# Editing an antibody Fv against a SprT-like domain protein

The target was a SprT-like domain-containing protein from a viral metagenome, possibly a single domain of it: MKDPDHYYKSFSKKDLSMRKISSQEDYHFLIEKSSRDFSVYEKNKIINCVSNVESVLKNVNEPWFDGVKACKTPWKFGSVSGKLYEGGLPHTRYDVIILPEYAITNYTDAELSKLILHEKIHVYQKMYPKDIDKYIQYHHFYKKIHRNQVNDARANPDLDEWIYSDSNNQSYMALYKTNSSNITDVTFYPNNSHFYEHPYEKMAYDMEKKLTQ

The starting antibody Fv had these variable domains: VH: DVQLQESGPSLVKPSQTLSLTCSVTGDSVIGGYWSWIRKFPGNRLEYMGFVIYQGIPGYNPSLKSRISITRDTSKNQYYLDLNSVTTEDTATYYCANGNLEYWGQGTLVTVSA VL: DIVLTQSPATLSVTPGNSVSLSCRASQSIYKALHWYQQKSHESPRLLIKYASSLVSGIPSRFSGSGSGTDFTLSINSVETEDFGMYFCQQDYSANDTFGGGTKLEIK

The predicted pose of the binder on its target:
């Protein structure tokens, strides 16, 4: 039982209850029951989207991101159905991009390419943490405190287990709401009006813009 | 403290697009699932679809060809567009959060010539 | 689509008596089954989430049970404010579905 991204073995009691399991070992049941195979059509659609993403990423070279290295990092995909496992949300588990069935079926190739790019950035962040340290420094974030020391802080497989603060000492996090019932019932800090709870998410959204230029 | 409020026309002609707005207070549309549901005459409820924080929609397959659900985070609103309506689309339309705990009051939309 | 079949369609009860409402799913949905009450001219109100978890502020006379395909909402000692429509809903699939409802009415 590998947990190479230290995801489910770091679950708080609230992380377990929001996922409707009583123990970390039960997490494998969610994965098993939710997993599905790709059809030939879906595989071909993903291959085309990967080609689109690589055509953009290969030209990106920042002190904190090597686009050629990103493209050479193996592409691994899994698919899930329903809302049982991780709320049915797209996410990354270490080096595997998890695509829910509805995203493959409902998104255009352009939209799916943007999602795949977003999740590939999370793969890059897991594989090349020293490069990401440069991004963190460039944008003036710092590791503040471990997630497990913050009440109600949501576990997120796309991220590391740290709470980051900016140069104004504002902490970036997602906290479960009072009476929350699932993993999406969170409030984002420092304010609920922005898209990211972590500089890793900021980086992924910044990179999405490369596809729309 | 979460409140949702539907707004839009109460009468739409066949073949037109039905467009509704959900205004959300006490929460942000950048988090979670945000849903549209309708109730037909005769008390049948139909889940129409959702949008999640990454902007990905999920649609009822029966509506997929003519539905669009989008959001505007700067206004804290999300939207329903239903194209090519017929009299069979006459219903009370609700917006709700993703776990369907908080619902708007509902808006009756009548499709007639 | 996952079909939810509610029974009975109508249930007449004298206040003070207890009732049980049934919801059956066309395939296993594990515990992803939720119960709502809707009174005339109101929006649905969530009573029970995930088959058996009572929502905060809902009276303890409401309870839910079941998993897989067979689910039950129980109301112990029905009160006059409990009359109305009751719906089950599943969110196991990305396409949520509702049951056809049970009308709870005074006998």
């Amino acid at each position: 039982m590998k947990d190479p991204d230290h995801y489910y073995k770091s679950f708080s009691k609230k992380d377990l209850s929001m996922r409707k399991i009583s123990s970390q070992e039960d997490y494998h049941f969610l994965i098993e029951k939710s997993s599905r195979d790709f059809s030939v059509y879906e595989k071909n659609k993903i291959i085309n989207c990967v080609s689109n993403v690589e055509s953009v990423l290969k030209n990106v070279n920042e002190p904190w991101f090597d686009g050629v290295k990103a493209c050479k990092t193996p592409w691994k995909f899994g698919s899930v159905s329903g809302k049982l496992y991780e709320g049915g949300l797209p996410h990354t588990r270490y080096d595997v991009i998890i695509l829910p069935e509805y995203a493959i079926t409902n998104y255009t190739d352009a939209e799916l390419s943007k999602l795949i790019l977003h999740e590939k950035i999370h793969v890059y962040q897991k594989m090349y943490p020293k490069d990401i340290d440069k991004y963190i420094q460039y944008h003036h974030f710092y590791k503040k405190i471990h997630r497990n020391q913050v009440n109600d802080a949501r576990a997120n497989p796309d991220l590391d287990e740290w709470i980051y603060s900016d140069s104004n000492n504002q902490s970036y996090m997602a906290l479960y709401k009072t009476n929350s019932s699932n993993i999406t019932d969170v409030t984002f800090y420092p304010n609920n009006s922005h898209f990211y709870e972590h500089p890793y998410e900021k980086m992924a959204y910044d990179m999405e813009k490369k596809l729309t230029q | 403290d979460v409140q949702l409020q539907e707004s839009g026309p109460s009468l739409v002609k066949p073949s037109q697009t039905l467009s509704l707005t959900c205004s959300v207070t006490g929460d942000s549309v950048i988090g979670g699932y945000w849903s549209w549901i309708r109730k037909f005459p005769g008390n049948r409820l139909e889940y129409m679809g959702f949008v999640i924080y990454q902007g990905i929609p999920g649609y009822n397959p029966s509506l997929k060809s003519r539905i669009s659900i989008t959001r505007d985070t700067s206004k804290n609103q999300y939207y329903l567009d239903l194209n090519s309506v017929t009299t069979e689309d006459t219903a009370t339309y609700y917006c709700a959060n993703g776990n369907l705990e908080y619902w708007g009051q509902g808006t009756l939309v009548t499709v007639s010539a | 689509d996952i079909v939810l079949t509610q029974s009975p369609a109508t249930l007449s009860v004298t206040p003070g008596n207890s009732v049980s409402l049934s919801c059956r799913a066309s395939q296993s949905i594990y515990k992803a089954l939720h119960w709502y009450q809707q009174k005339s001219h109101e929006s649905p109100r969530l009573l029970i989430k995930y088959a058996s978890s009572l929502v905060s502020g809902i009276p303890s006379r409401f309870s839910g049970s079941g998993s897989g395909t067979d689910f039950t909402l129980s109301i112990n000692s029905v009160e006059t404010e409990d009359f109305g429509m009751y719906f089950c809903q599943q969110d196991y699939s990305a396409n949520d579905t509702f049951g056809g409802g049970t009308k709870l009415e005074i006998k």

Numbering is sequential along each chain and follows no antibody scheme. Binder residues are labelled VH or VL, and unlabelled residues belong to the target.

The site consisted of loops and neighbouring helices and strands. In the starting model, CDR-H1 lay against K177, F188 and N192, while CDR-H2 met L89, Y102 and Y107. CDR-H3 reached S181, and VL faced K20, F29, K83 and L84.

All structures and outcomes here came from computation, and none was measured at the bench. Each step made one edit to the reference, the best design up to that point.

## The CDR3 loops

Step 1 was VL D96W, which replaced a CDR-L3 aspartate that formed a salt bridge with K83. The variant underperformed the starting design in silico by a wide margin. It could not be placed on the target with confidence, so its contacts were unknown. Tryptophan probably both deprived the lysine of its countercharge and crowded the space around it.

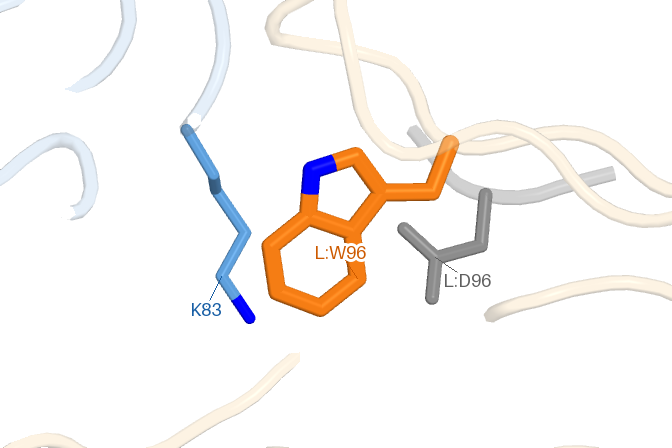
VL D96W is shown beside K83, with the old side chain in gray, the new one in orange and the target in blue. In every panel, a dashed line is a polar contact in that particular model; the text follows the consensus of the predictions, so the two can differ.

In step 2, VH N99D changed a CDR-H3 asparagine that was hydrogen-bonded to S181. Predicted binding was improved, and this design became the reference. The aspartate kept the bond and also rested against the serine. Elsewhere, VH F50 gained contact with K83 and VH Y53 bonded to R154, although CDR-H1 lost some contact around N192 and F195. A carboxylate is a good acceptor for a serine hydroxyl, but the gain may also have come from the wider adjustment.

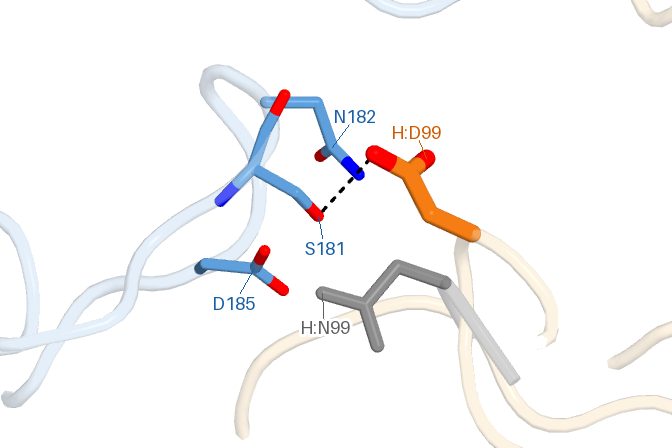
VH N99D is shown with target residues S181, N182 and D185.

Step 3, VL A94V, enlarged a CDR-L3 alanine that only grazed G82 and K83 in the reference. The modelled interface deteriorated, and alanine was retained. Valine lay against G82 and Y102, but VH F50 lost its contact with K83. The branched side chain may have disturbed the fit around that lysine.

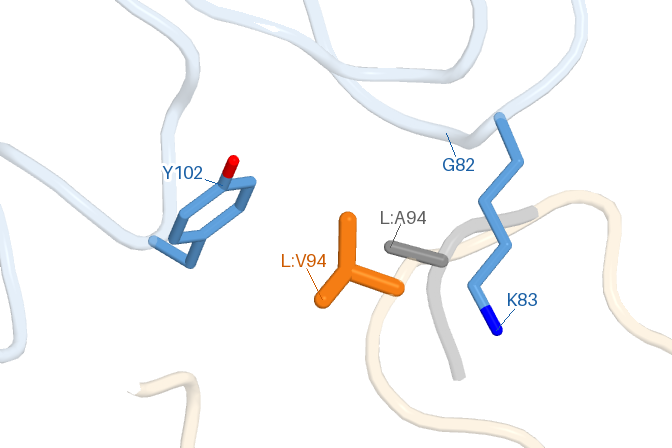
VL A94V is shown with target residues G82, K83 and Y102.

## CDR-H2

VH Y59E, in step 4, put an acid in place of a tyrosine that leaned on N106. Predicted binding was greatly reduced, and the edit was dropped. No reliable bound arrangement emerged. One modest contact hardly explained so large an effect, so the ring may also have supported the binder's own structure, or a negative charge may have been poorly tolerated here.

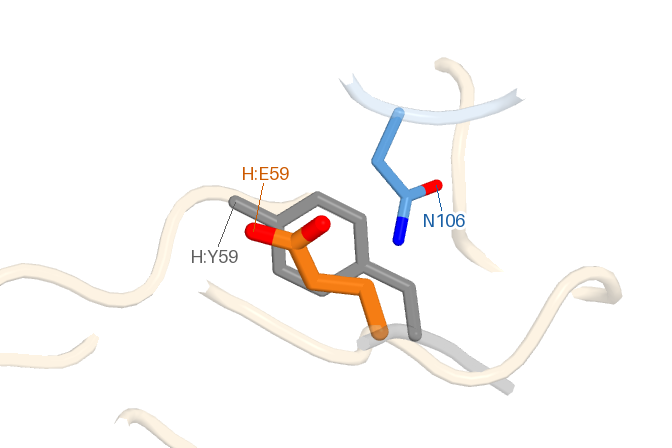
VH Y59E is shown near N106, with the variant laid onto the earlier design's pose.

Step 5 introduced VH I56L, where isoleucine had touched P90, Y102, A103 and Y107. This variant outperformed the reference in silico and replaced it. Leucine itself kept only the Y107 contact, but the backbone of VH P57 bonded to Y107, and VH I30 and VH Q54 came against F195. Moving the branch point away from the backbone may have let the loop settle better, with the benefit appearing at other residues.

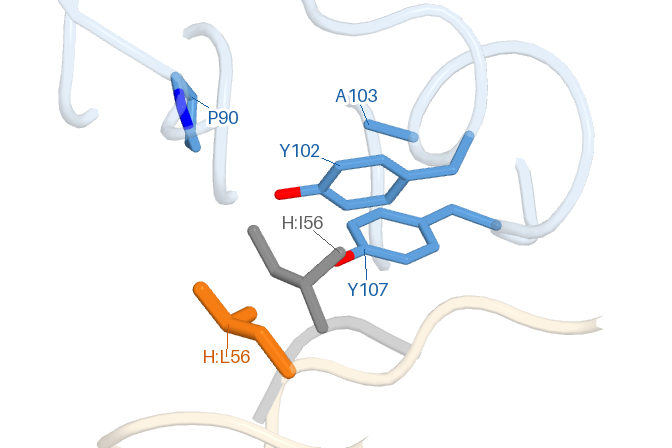
VH I56L is shown with target residues P90, Y102, A103 and Y107.

In step 6, VH Y53A truncated a tyrosine that lay against L89, T184 and F188 and made hydrogen bonds to R154 and the T184 backbone. The modelled interface deteriorated sharply, so tyrosine stayed. Alanine made no lasting contact, and CDR-H1 lost several interactions with K177. New contacts from VH Y33 and VL Y92 did not compensate. The tyrosine probably anchored this region, its ring covering hydrophobic surface while its hydroxyl served nearby polar groups.

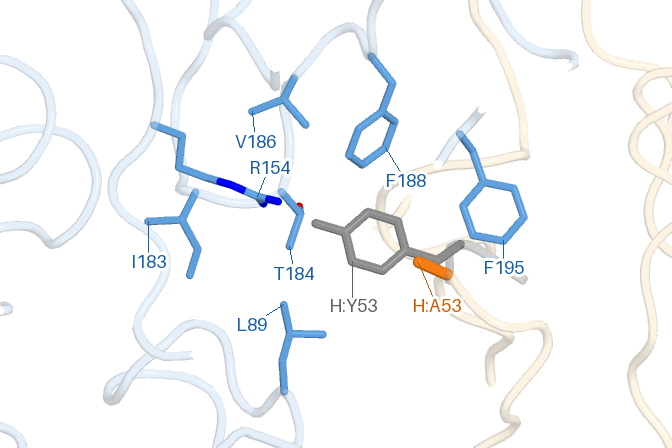
VH Y53A is shown with target residues L89, R154, I183, T184, V186, F188 and F195.

Step 7 was VH P57Y. The proline had rested against Y107 and bonded to it through the backbone. Predicted binding was greatly improved, and the variant became the reference. Tyrosine preserved both interactions, added a hydrogen bond to the N106 backbone, and reached E111, touching it and hydrogen-bonding to it. Meanwhile, VH L56 shifted from Y107 to P90, and VH D99 lost both its S181 bond and a close approach to the like-charged D185. A long aromatic side chain with a donor at its tip seemed well suited to spanning Y107 and E111.

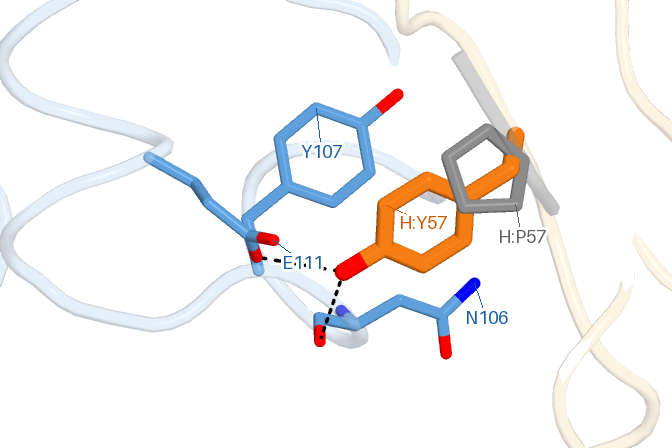
VH P57Y is shown with target residues N106, Y107 and E111.

Step 8, VH Q54R, lengthened and charged a residue that lay against F195 and Y205. Predicted binding was essentially unchanged, and glutamine was kept. Arginine retained those contacts, reached H118 and formed a salt bridge with E119. The cost of desolvating the charges and ordering a flexible side chain may have cancelled the benefit.

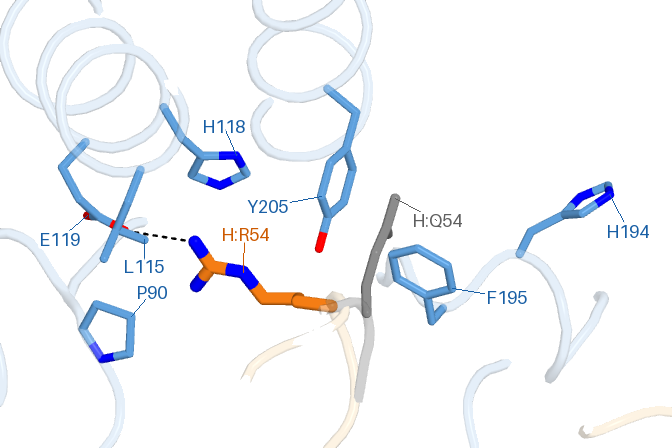
VH Q54R is shown with target residues P90, L115, H118, E119, H194, F195 and Y205.

## Around K177 and N106

In step 9, VH D27E extended a CDR-H1 aspartate that touched K177 and formed a salt bridge with it. The variant performed about as well as the reference in silico and was not adopted. Glutamate made the same interactions, suggesting that the flexible lysine could accommodate either length of acid.

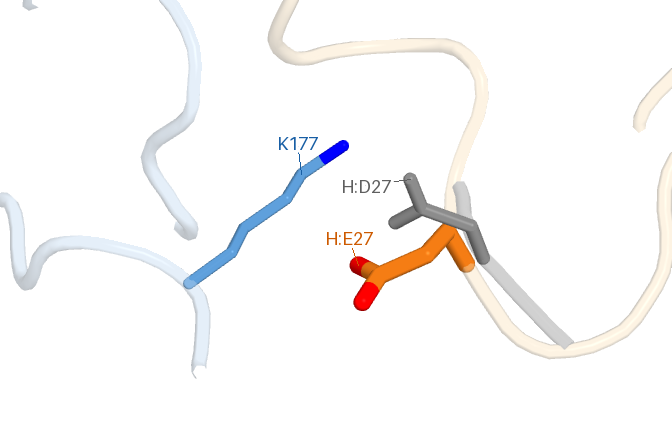
VH D27E is shown with target residue K177.

Step 10 tested VH Y59W at a tyrosine that now only brushed N106. The modelled interface held steady, and the reference stood. The tryptophan bonded to N106 through its backbone, while VH Q54 lost contact with Y205. Together with step 4, this suggested that the position accepted a large, neutral aromatic residue much more readily than an acid.

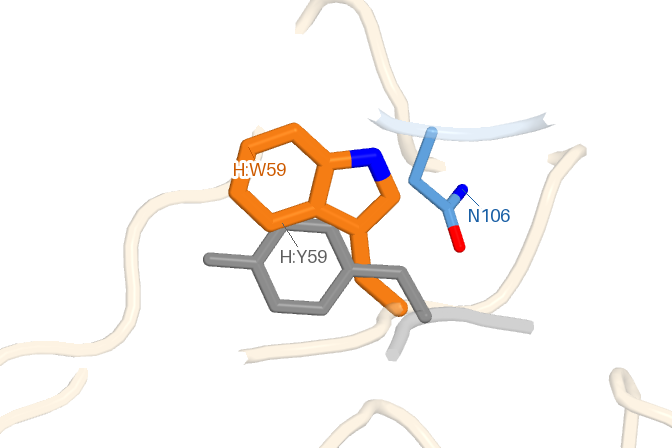
VH Y59W is shown with target residue N106.

VH G31I, in step 11, added a side chain to a CDR-H1 glycine whose backbone bonded to K177. Predicted binding was reduced, so glycine remained. Isoleucine reached F188, but the backbone bond disappeared. VH D27 also lost its close fit against K177, VH S28 its bond to N192, and VH I30 its contact with F188. The added bulk probably displaced the loop, taking over a surface that a neighbour had already covered.

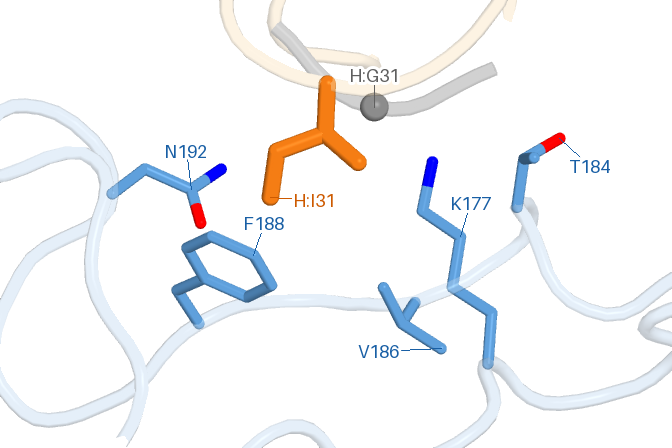
VH G31I is shown with target residues K177, T184, V186, F188 and N192.

## The CDR1 loops and CDR-H3

Step 12 made the edit VL Y30L in CDR-L1, where tyrosine rested against F29. Predicted binding stayed about the same, and the edit was not carried forward. Leucine also met F29, and VL Y92 took over from VL Y50 in contacting L84. Hydrophobic contact with F29 apparently did not require an aromatic ring.

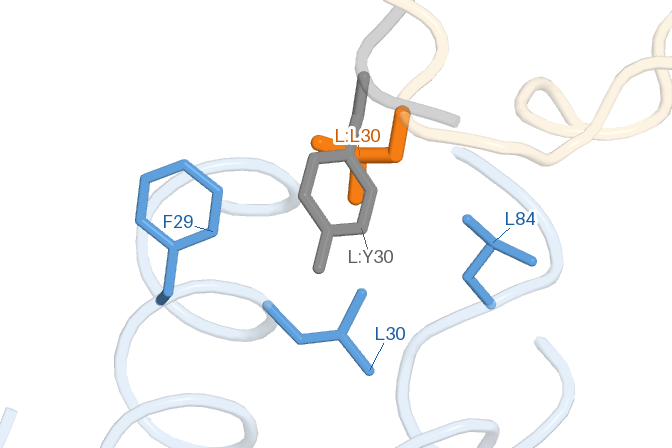
VL Y30L is shown with target residues F29, L30 and L84.

In step 13, VH I30T put a smaller, polar residue where isoleucine had spanned F188, N192, S193 and F195. The variant roughly matched the reference in silico, and isoleucine was retained. Threonine still touched F188 and N192 and added a hydrogen bond to the N192 backbone. That bond may have offset the lost contact with S193 and F195.

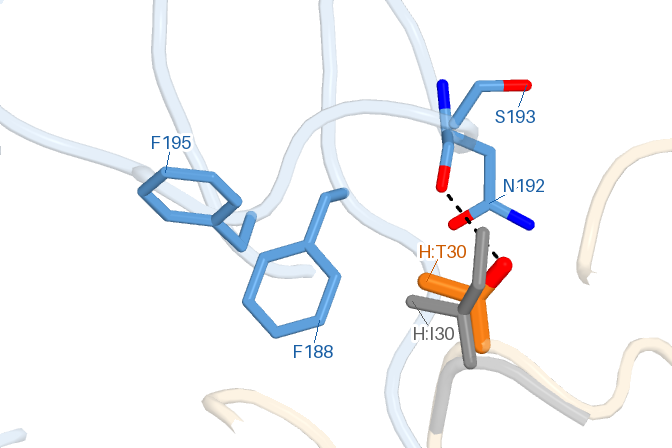
VH I30T is shown with target residues F188, N192, S193 and F195.

Step 14, VH Y102M, replaced a CDR-H3 tyrosine that made only glancing contact with N179. There was no clear change in the modelled interface, and the reference was kept. Methionine had no persistent target contact, as might be expected for a position on the fringe of the site.

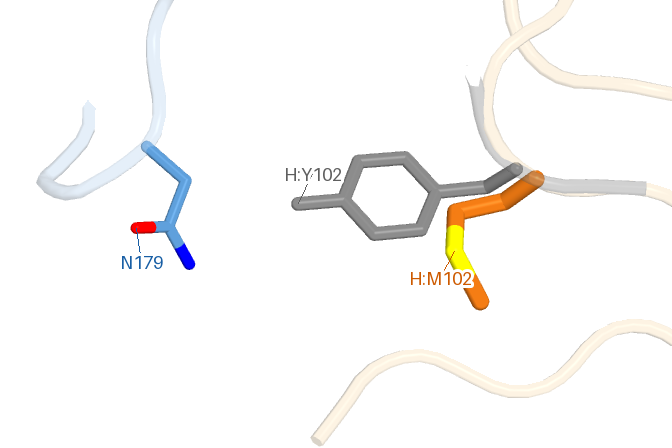
VH Y102M is shown with target residue N179.

## The patch from N106 to E111

Step 15 was VH Y57N, which exchanged the tyrosine engaging N106, Y107 and E111 for a shorter polar residue. It underperformed the reference in silico and was set aside. Only the backbone bond to Y107 survived at this position. Proline, tyrosine and asparagine all made that bond, so the advantage of tyrosine probably lay in its ring and its reach.

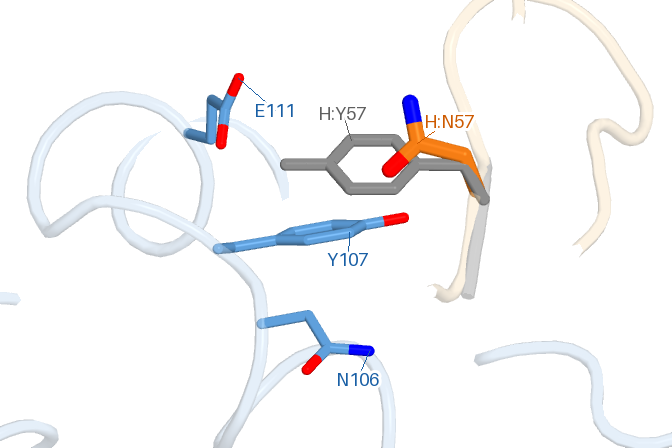
VH Y57N is shown with target residues N106, Y107 and E111.

## The resulting interface

The best design overall was the one from step 7, carrying VH N99D, VH I56L and VH P57Y. It far outperformed the starting Fv in silico, and its interface was predicted with confidence.

Its sequences were: VH: DVQLQESGPSLVKPSQTLSLTCSVTGDSVIGGYWSWIRKFPGNRLEYMGFVIYQGLYGYNPSLKSRISITRDTSKNQYYLDLNSVTTEDTATYYCANGDLEYWGQGTLVTVSA VL: DIVLTQSPATLSVTPGNSVSLSCRASQSIYKALHWYQQKSHESPRLLIKYASSLVSGIPSRFSGSGSGTDFTLSINSVETEDFGMYFCQQDYSANDTFGGGTKLEIK

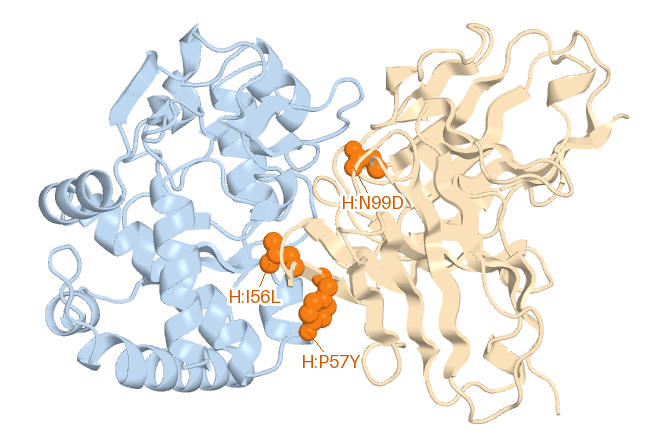
The whole final complex is shown with the target in pale blue, the binder in pale orange and the side chains that differ from the start as orange spheres.

The predictions favored an interface carried by tyrosines at VH 53, against L89, T184 and F188, and at VH 57, across N106, Y107 and E111, together with an aspartate at VL 96 paired with K83. They also preferred leucine to isoleucine at VH 56, aspartate to asparagine at VH 99, and an aromatic residue at VH 59. Either acid at VH 27 suited K177, and the substitutions tried at VH 30, VH 54, VH 102 and VL 30 made little difference.

The changes to avoid, by these predictions, were shortening either tyrosine, replacing the partner of K83 with a bulky neutral residue, placing an acid at VH 59, and putting branched side chains in place of VH G31 or VL A94.